Sequence variants of a minibinder against a Bacillus helix-turn-helix protein

The target was a helix-turn-helix protein from Bacillus.

Target sequence: MATLGDRIRGLRERDNLTQKALAEKLNIPHQNLSNYERGFRQPDYGTLIKIADFFKVSTDFLLKGEDFNKLAEPIPKYANDNYESKMSKEKALDALEWLLQYEKGKLRDK

Starting binder sequence: SRLTRKIYEKIDRLSEPMREAILRLIENGEALASAVMQVVEAYAIYLGITPAELARAEEKVRRQ

Folding the sequences together gives this model.
Amino acid sequence: MATLGDRIRGLRERDNLTQKALAEKLNIPHQNLSNYERGFRQPDYGTLIKIADFFKVSTDFLLKGEDFNKLAEPIPKYANDNYESKMSKEKALDALEWLLQYEKGKLRDK
Amino acid sequence: SRLTRKIYEKIDRLSEPMREAILRLIENGEALASAVMQVVEAYAIYLGITPAELARAEEKVRRQ
Repeated sequence: MATLGDRIRGLRERDNLTQKALAEKLNIPHQNLSNYERGFRQPDYGTLIKIADFFKVSTDFLLKGEDFNKLAEPIPKYANDNYESKMSKEKALDALEWLLQYEKGKLRDK
Repeated sequence: SRLTRKIYEKIDRLSEPMREAILRLIENGEALASAVMQVVEAYAIYLGITPAELARAEEKVRRQ
């Protein structure tokens, strides 16, 4: 199961940011961010809120990460335009097939 | 469209928690592909899978 640090790293890499770049954008020391991602230290309350606000996720997602249904709230990564191209739909099909294969590998046959 | 139908067919094959998460986003006004990508990316982050790893896995699926 992913930790708070794993979720921070995952979000950072989703946005194609280095640790140094993210630390600069958050206005925190690079070493502090490194420690958060590795789980050696926990961010204080204010820093946790800054991280959540920057990535536009809830603090519940960062802290808990256990309730999958709450992961569907607000990770607004996609373009402003709700009309979708053929390419976007093709990417969604690839992602769905990956998820289907992952679930099949996770679930035991009975 | 054909792509839209294929997407819904794959959604139907997902486990109930995954299917419901996607459908809830659609009910809340998200576009179809956007709803799918949000759930898959959030789930990958929950699992500790990096975006680069996810992108490679998706590409390998496409080539099959």

All structures and binding effects described here were predicted by computer, and none was measured in a lab.

1. The first variant changed Y to W at position 43, in the binder's third helix, where the tyrosine lay against the target's F68, L99 and Y102. Predicted binding hardly changed, so the starting design remained the incumbent, the best so far and the basis for the next variant. The binder shifted, leaving W43 only grazing target F68 and taking its own V40 away from target L99. The larger ring apparently offered no better fit.

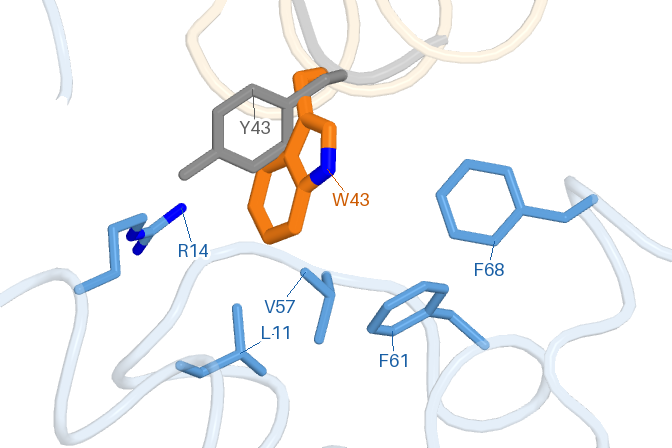
Y to W at position 43 near target R14, F61 and F68, with the old binder laid onto the new pose, the old side chain gray, the new one orange and target residues blue. Dashes in these pictures mark polar contacts in a single prediction; the description keeps to bonds found in a majority of the models.

2. Next came I to S at position 11, in the first helix, and A to R at position 31, in a loop. I11 had touched target L96, and A31 target E84. The pair was predicted to impair binding and was dropped. No reliable pose emerged to show new contacts. Taking a hydrophobic partner away from L96 is a plausible cause, but the arginine could also be responsible.

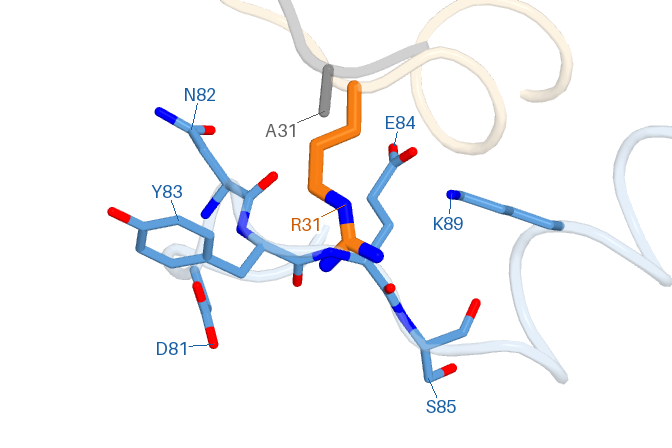
A to R at position 31, with the variant laid onto the earlier pose near target Y83, E84 and K89.

3. Two mutations in the third helix came together, V to M at position 36 and Y to L at position 43. V36 had rested on target A92 and L96, and Y43 on target F68, L99 and Y102. The result was a predicted loss, and the incumbent stayed. The variant could not be placed with confidence. Methionine may have crowded a site suited to valine, or leucine may have covered too little of the tyrosine's patch.

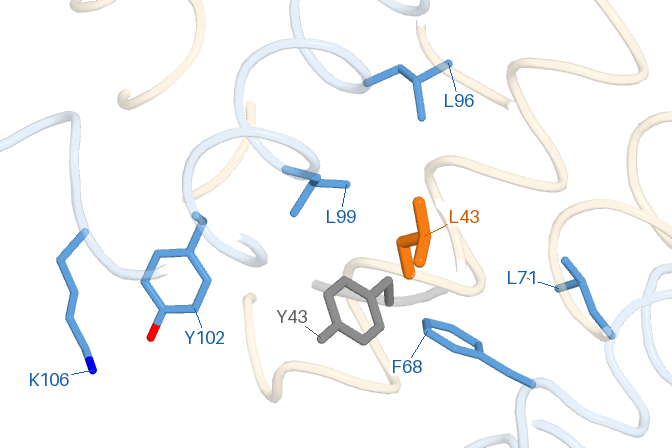
Y to L at position 43, with target F68, L99 and Y102.

4. Changing Q to F at position 38 replaced a third-helix residue that only brushed target I75. The modelled interaction was about as strong as before, and the mutation was not kept. F38 settled against target L71 and I75, while binder S34 and E41 gained hydrogen bonds to target Y78. Contacts with target F68, E84 and L99 were lost elsewhere, which may have cancelled the benefit.

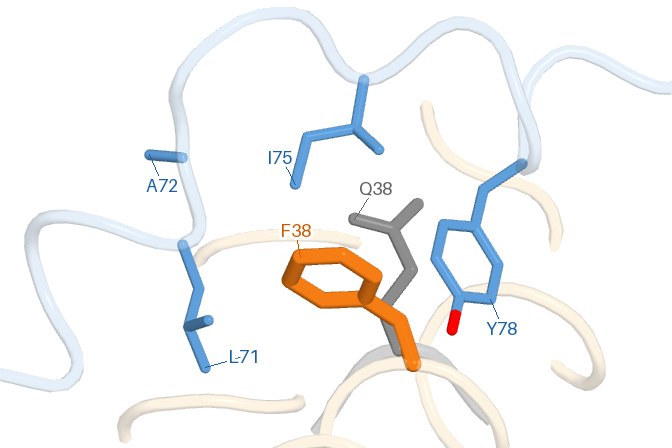
Q to F at position 38, beside target L71, I75 and Y78.

5. Near the start of the third helix, S to I at position 34 altered a residue whose backbone hydrogen-bonded to target E84. The predicted effect was neutral, leaving the incumbent in place. In a shifted pose, I34 made only glancing contact with E84, and binder A21 left target F68. That hydrogen bond therefore seemed dispensable.

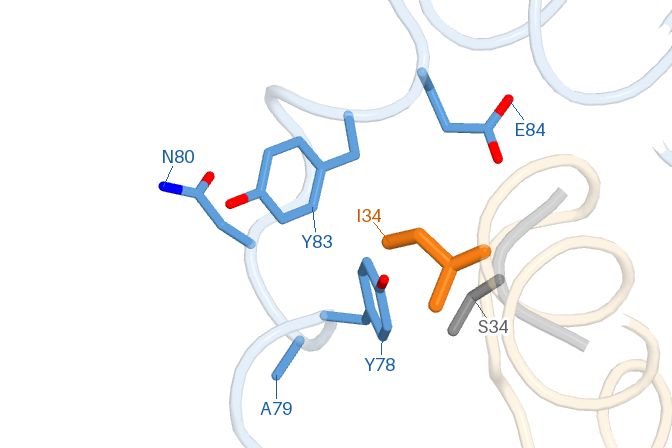
S to I at position 34, near target Y78, Y83 and E84.

6. The nearby mutation L to R at position 32 also involved a residue bonded through its backbone to target E84. It was predicted to destabilize the complex and was discarded. The pose became uncertain, and the old contact does not explain why, since arginine has the same backbone. Perhaps the leucine helped hold the binder's own fold together.

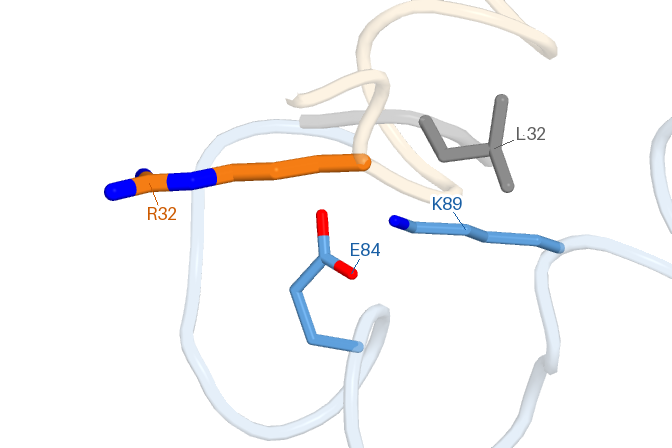
L to R at position 32, with target E84 and K89.

7. This variant combined M to L at position 37, in the third helix, with V to N at position 61 and R to K at position 62, in the fourth. On the target, M37 had touched K91 and A95, V61 had touched E97 and W98, and R62 had formed a salt bridge with D94. Predicted binding stayed level, and none was retained. L37 reached target Y78, Y83, K91 and A92, and K62 preserved the salt bridge. However, N61 barely met the target and binder A57 lost target W98, so better packing in one place may have offset poorer packing in another.

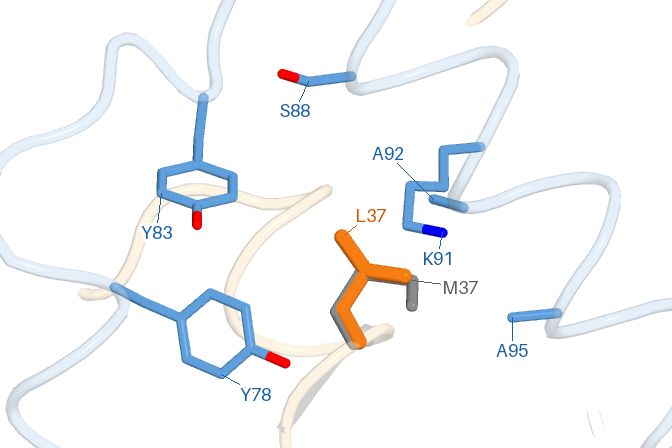
M to L at position 37, among target Y78, Y83, K91 and A92.

8. Three helices each received a mutation: I to V at position 7, A to L at position 21 and M to I at position 37. I7 had contacted target K89, L93 and L96, A21 target F68, and M37 target K91 and A95. With neither a clear gain nor a clear loss predicted, the incumbent stood. The pose moved: V7 kept only target L93, L21 left F68, and I37 lay on target K91 and A92. The thinner contacts do not explain why the variant held its ground.

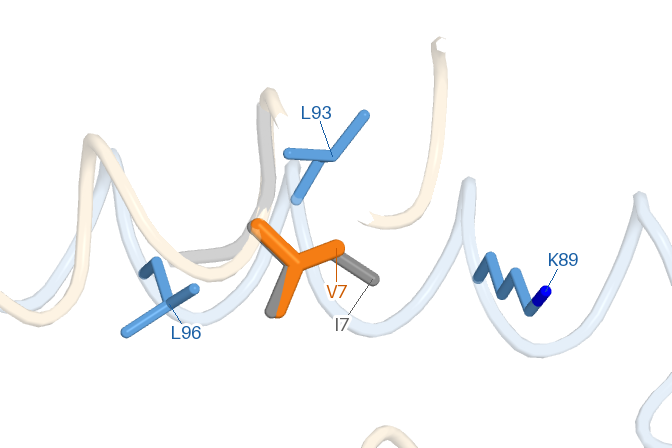
I to V at position 7, with the old binder laid onto the new pose beside target K89, L93 and L96.

9. Y to H at position 46, late in the third helix, was paired with I to V at position 49, in the following loop. The old residues had leaned on target L71 and W98, respectively. Modelled binding was essentially unchanged, and both mutations were set aside. As the binder shifted, H46 found no lasting partner and V49 only skimmed W98. This suggests that the original contacts contributed little in this design.

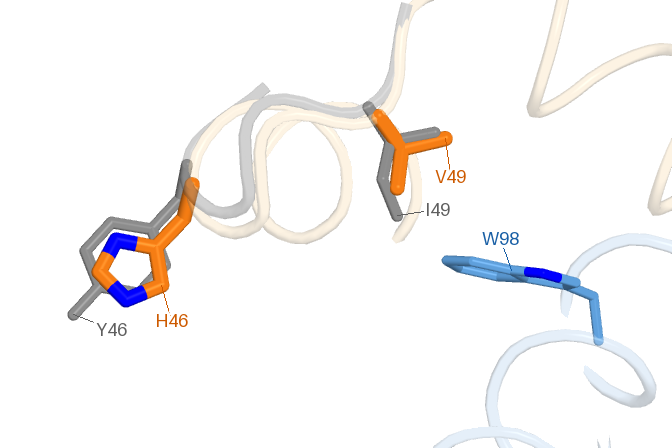
Y to H at position 46 and I to V at position 49, with target W98 and the old binder laid onto the new pose.

10. The next pair was A to H at position 42, in the third helix, and E to I at position 58, in the fourth. A42 had touched target L71, and E58 target D94 and A95. The modelled interaction got stronger, making this variant the incumbent. In an altered pose, H42 lay against target L71 and I75 and hydrogen-bonded to the backbone of target E73, while I58 added target W98. The new bond could have helped, as could replacing a negative charge beside D94 with a hydrophobic group, but their shares cannot be separated.

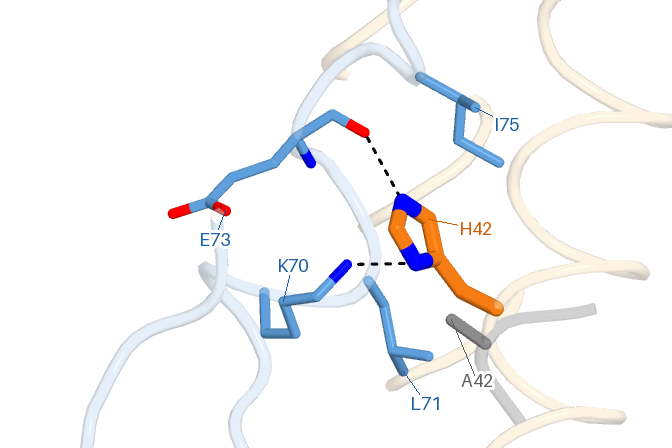
A to H at position 42, beside target L71, E73 and I75.

11. H to N at position 42 then replaced that histidine, with its packing on target L71 and I75 and its bond to target E73. This was predicted to improve binding and was carried forward. N42 preserved the packing and hydrogen-bonded to the backbones of both L71 and E73. Its compact amide probably matched the exposed backbone of this target loop better in this pose.

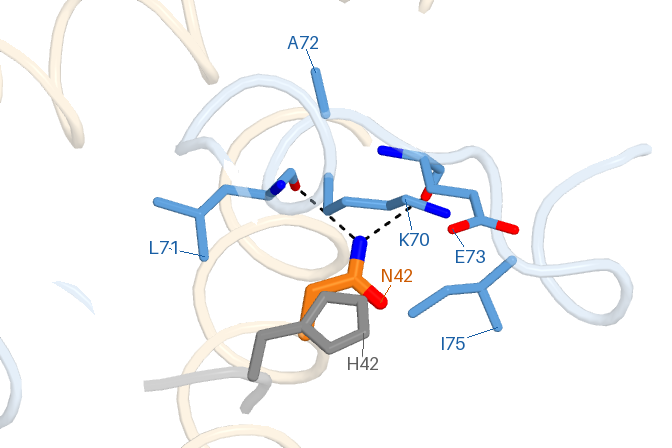
H to N at position 42, with target L71, A72, E73 and I75.

12. In the fourth helix, A to L at position 57 enlarged a residue sitting against target W98. It made no appreciable difference to predicted binding and was not adopted. L57 still touched only W98, although binder A31 and A33 picked up target Y83 and K89, respectively. There seemed to be room for the extra bulk but little use for it.

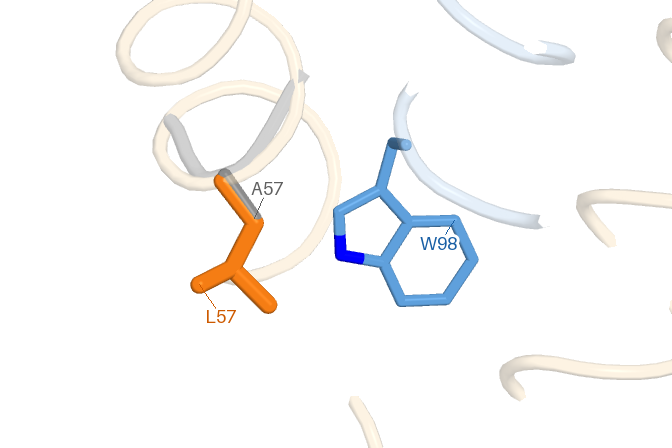
A to L at position 57 beside target W98, with the old binder laid onto the new pose.

13. M to I at position 18, in the second helix, came with N to H at position 42 and Y to G at position 46. In the incumbent, M18 touched target L71 and L99, N42 engaged target L71, E73 and I75, and Y46 rested on target F61. The predicted gain was large, and all three were kept. I18 now met target F68 and L99. H42 nestled against target F61, F68 and L71 and bonded to the backbone of target D67, while the backbone of G46 bonded to target R7. Binder R24 and N28 also gained hydrogen bonds to the target's loop backbone. Removing the tyrosine ring may have allowed a closer fit in which histidine became useful, though no mutation was tested alone in this setting.

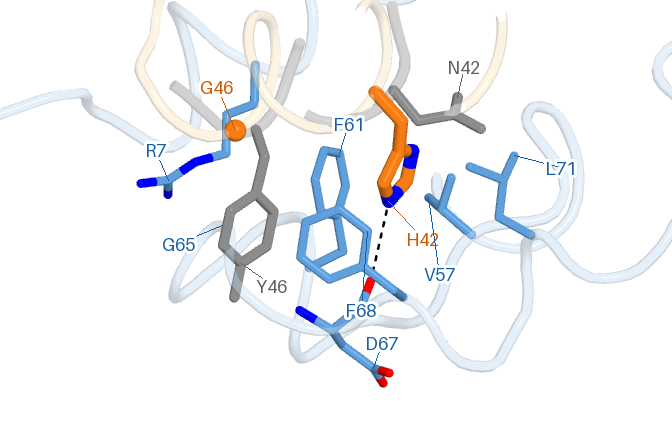
N to H at position 42 and Y to G at position 46, with the old binder laid onto the new pose near target R7, F61, D67 and F68.

14. At the end of the third helix, L to K at position 47 changed a residue lying on target Y102. The mutation was predicted to stabilize the complex and joined the incumbent. K47 still lay on Y102, as lysine's long hydrocarbon stem permits, but came close to the like charge of target K106. Its own contacts thus offer no clear explanation. The benefit may have been indirect, since binder Y43 gained contact with target E103 and binder I49 with Y102.

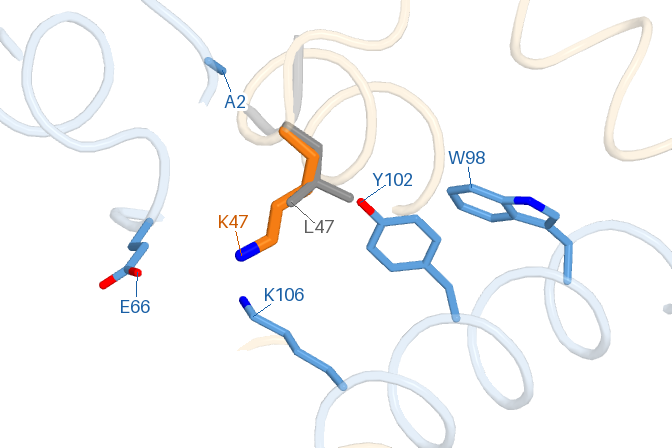
L to K at position 47, near target W98, Y102 and K106.

15. Another variant carried S to P at position 15, I to P at position 18 and E to M at position 30. S15, just before the second helix, had hydrogen-bonded to target E103. I18 had touched target F68 and L99, and the loop residue E30 had scarcely reached target P74. Together they gave a predicted gain and became part of the incumbent. P15 rested against E103, P18 and its binder neighbor P17 against F68, and M30 against target P74 and Y78. Proline may have steadied the start of the helix, and methionine probably suited those target rings better than glutamate, but the credit cannot be divided.

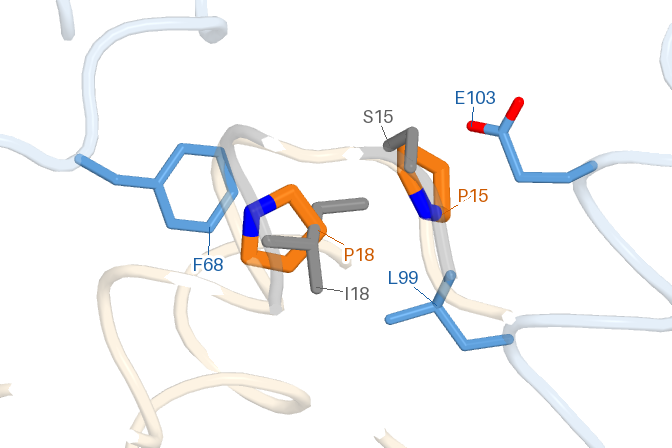
I to P at position 18 and S to P at position 15, with target F68, L99 and E103.

16. R to V at position 13, in the first helix, was combined with A to V at position 33 and K to Q at position 47, in the third. R13 had touched target L100 near the like-charged target K104, A33 target S88 and K89, and K47 target Y102. Computed binding remained about the same, so the incumbent held. V13 and Q47 kept their packing partners and V33 added target Y83 and A92, while binder K10 and L14 lost target L100 and L99, respectively. These effects may have balanced, and neither positive charge appeared essential.

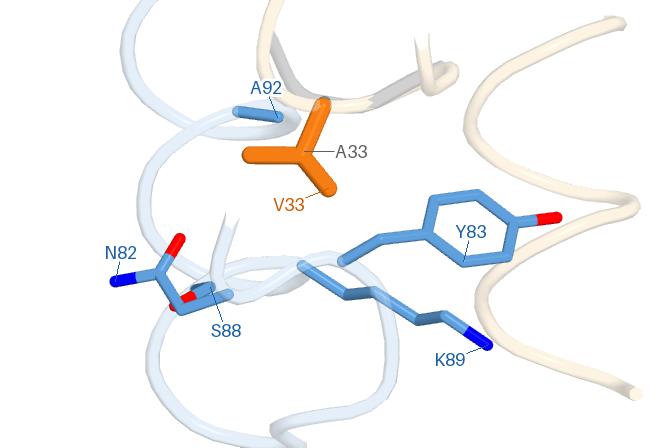
A to V at position 33, among target Y83, S88, K89 and A92.

17. I to H at position 7 was tried with A to R at position 21. I7 had contacted target K89 and L93, and A21 target F68 and L71. The prediction was a tie, and neither was kept. Both new residues retained those partners and hydrogen-bonded to the target backbone, H7 at K89 and R21 at F68 and L71. H7 also reached target A92 and L96. Binder T4 and R24, however, lost their bonds to K89, F68 and L71, so the new bonds probably just replaced old ones.

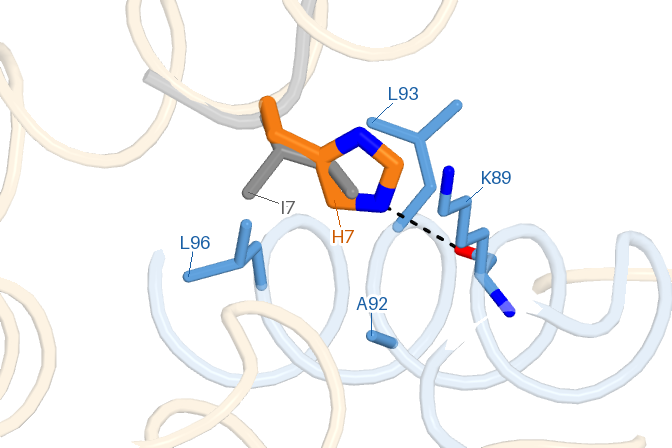
I to H at position 7, beside target K89, A92, L93 and L96.

The best design overall was variant 15, a large predicted gain over the start. It carried the new residues P15, P18, M30, H42, G46, K47 and I58.

Final binder sequence: SRLTRKIYEKIDRLPEPPREAILRLIENGMALASAVMQVVEHYAIGKGITPAELARAIEKVRRQ

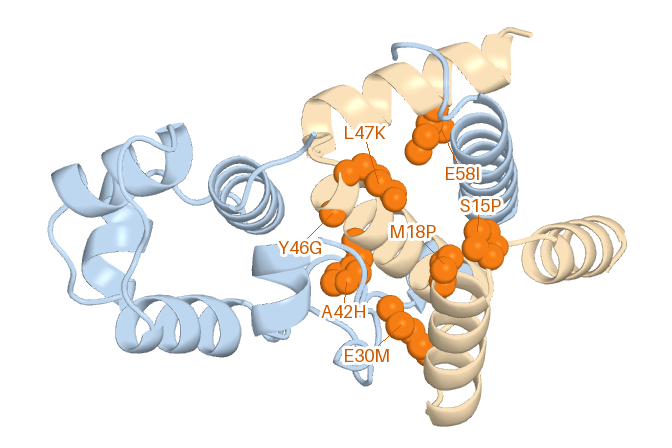
The whole final complex, with the target pale blue, the binder pale orange and side chains that differ from the start shown as orange spheres.

The predictions favored a largely hydrophobic face against the target helix bearing L93, L96, W98, L99, L100 and Y102. Binder I7, I11, L14, V36, V40, Y43, I49, L54 and V61 supplied much of it, although several were never varied. Beside these, the favored design had a hydrophobic residue at position 58, near target D94, and a long side chain with a polar tip at position 47.

They also favored a close fit along the target loop from D67 to Y78. Binder position 42 did best with a side chain able both to pack and to hydrogen-bond to backbone: asparagine in one setting, histidine in the final one. Glycine at 46, prolines at 15 and 18, and methionine at 30 were favored too, each only as part of a combination.

On these predictions, the changes to avoid were arginine at binder position 32, serine at 11 together with arginine at 31, and methionine at 36 together with leucine at 43. Extra bulk at 38, 43 or 57 brought no predicted benefit, and neither did new hydrogen bonds that merely displaced existing ones.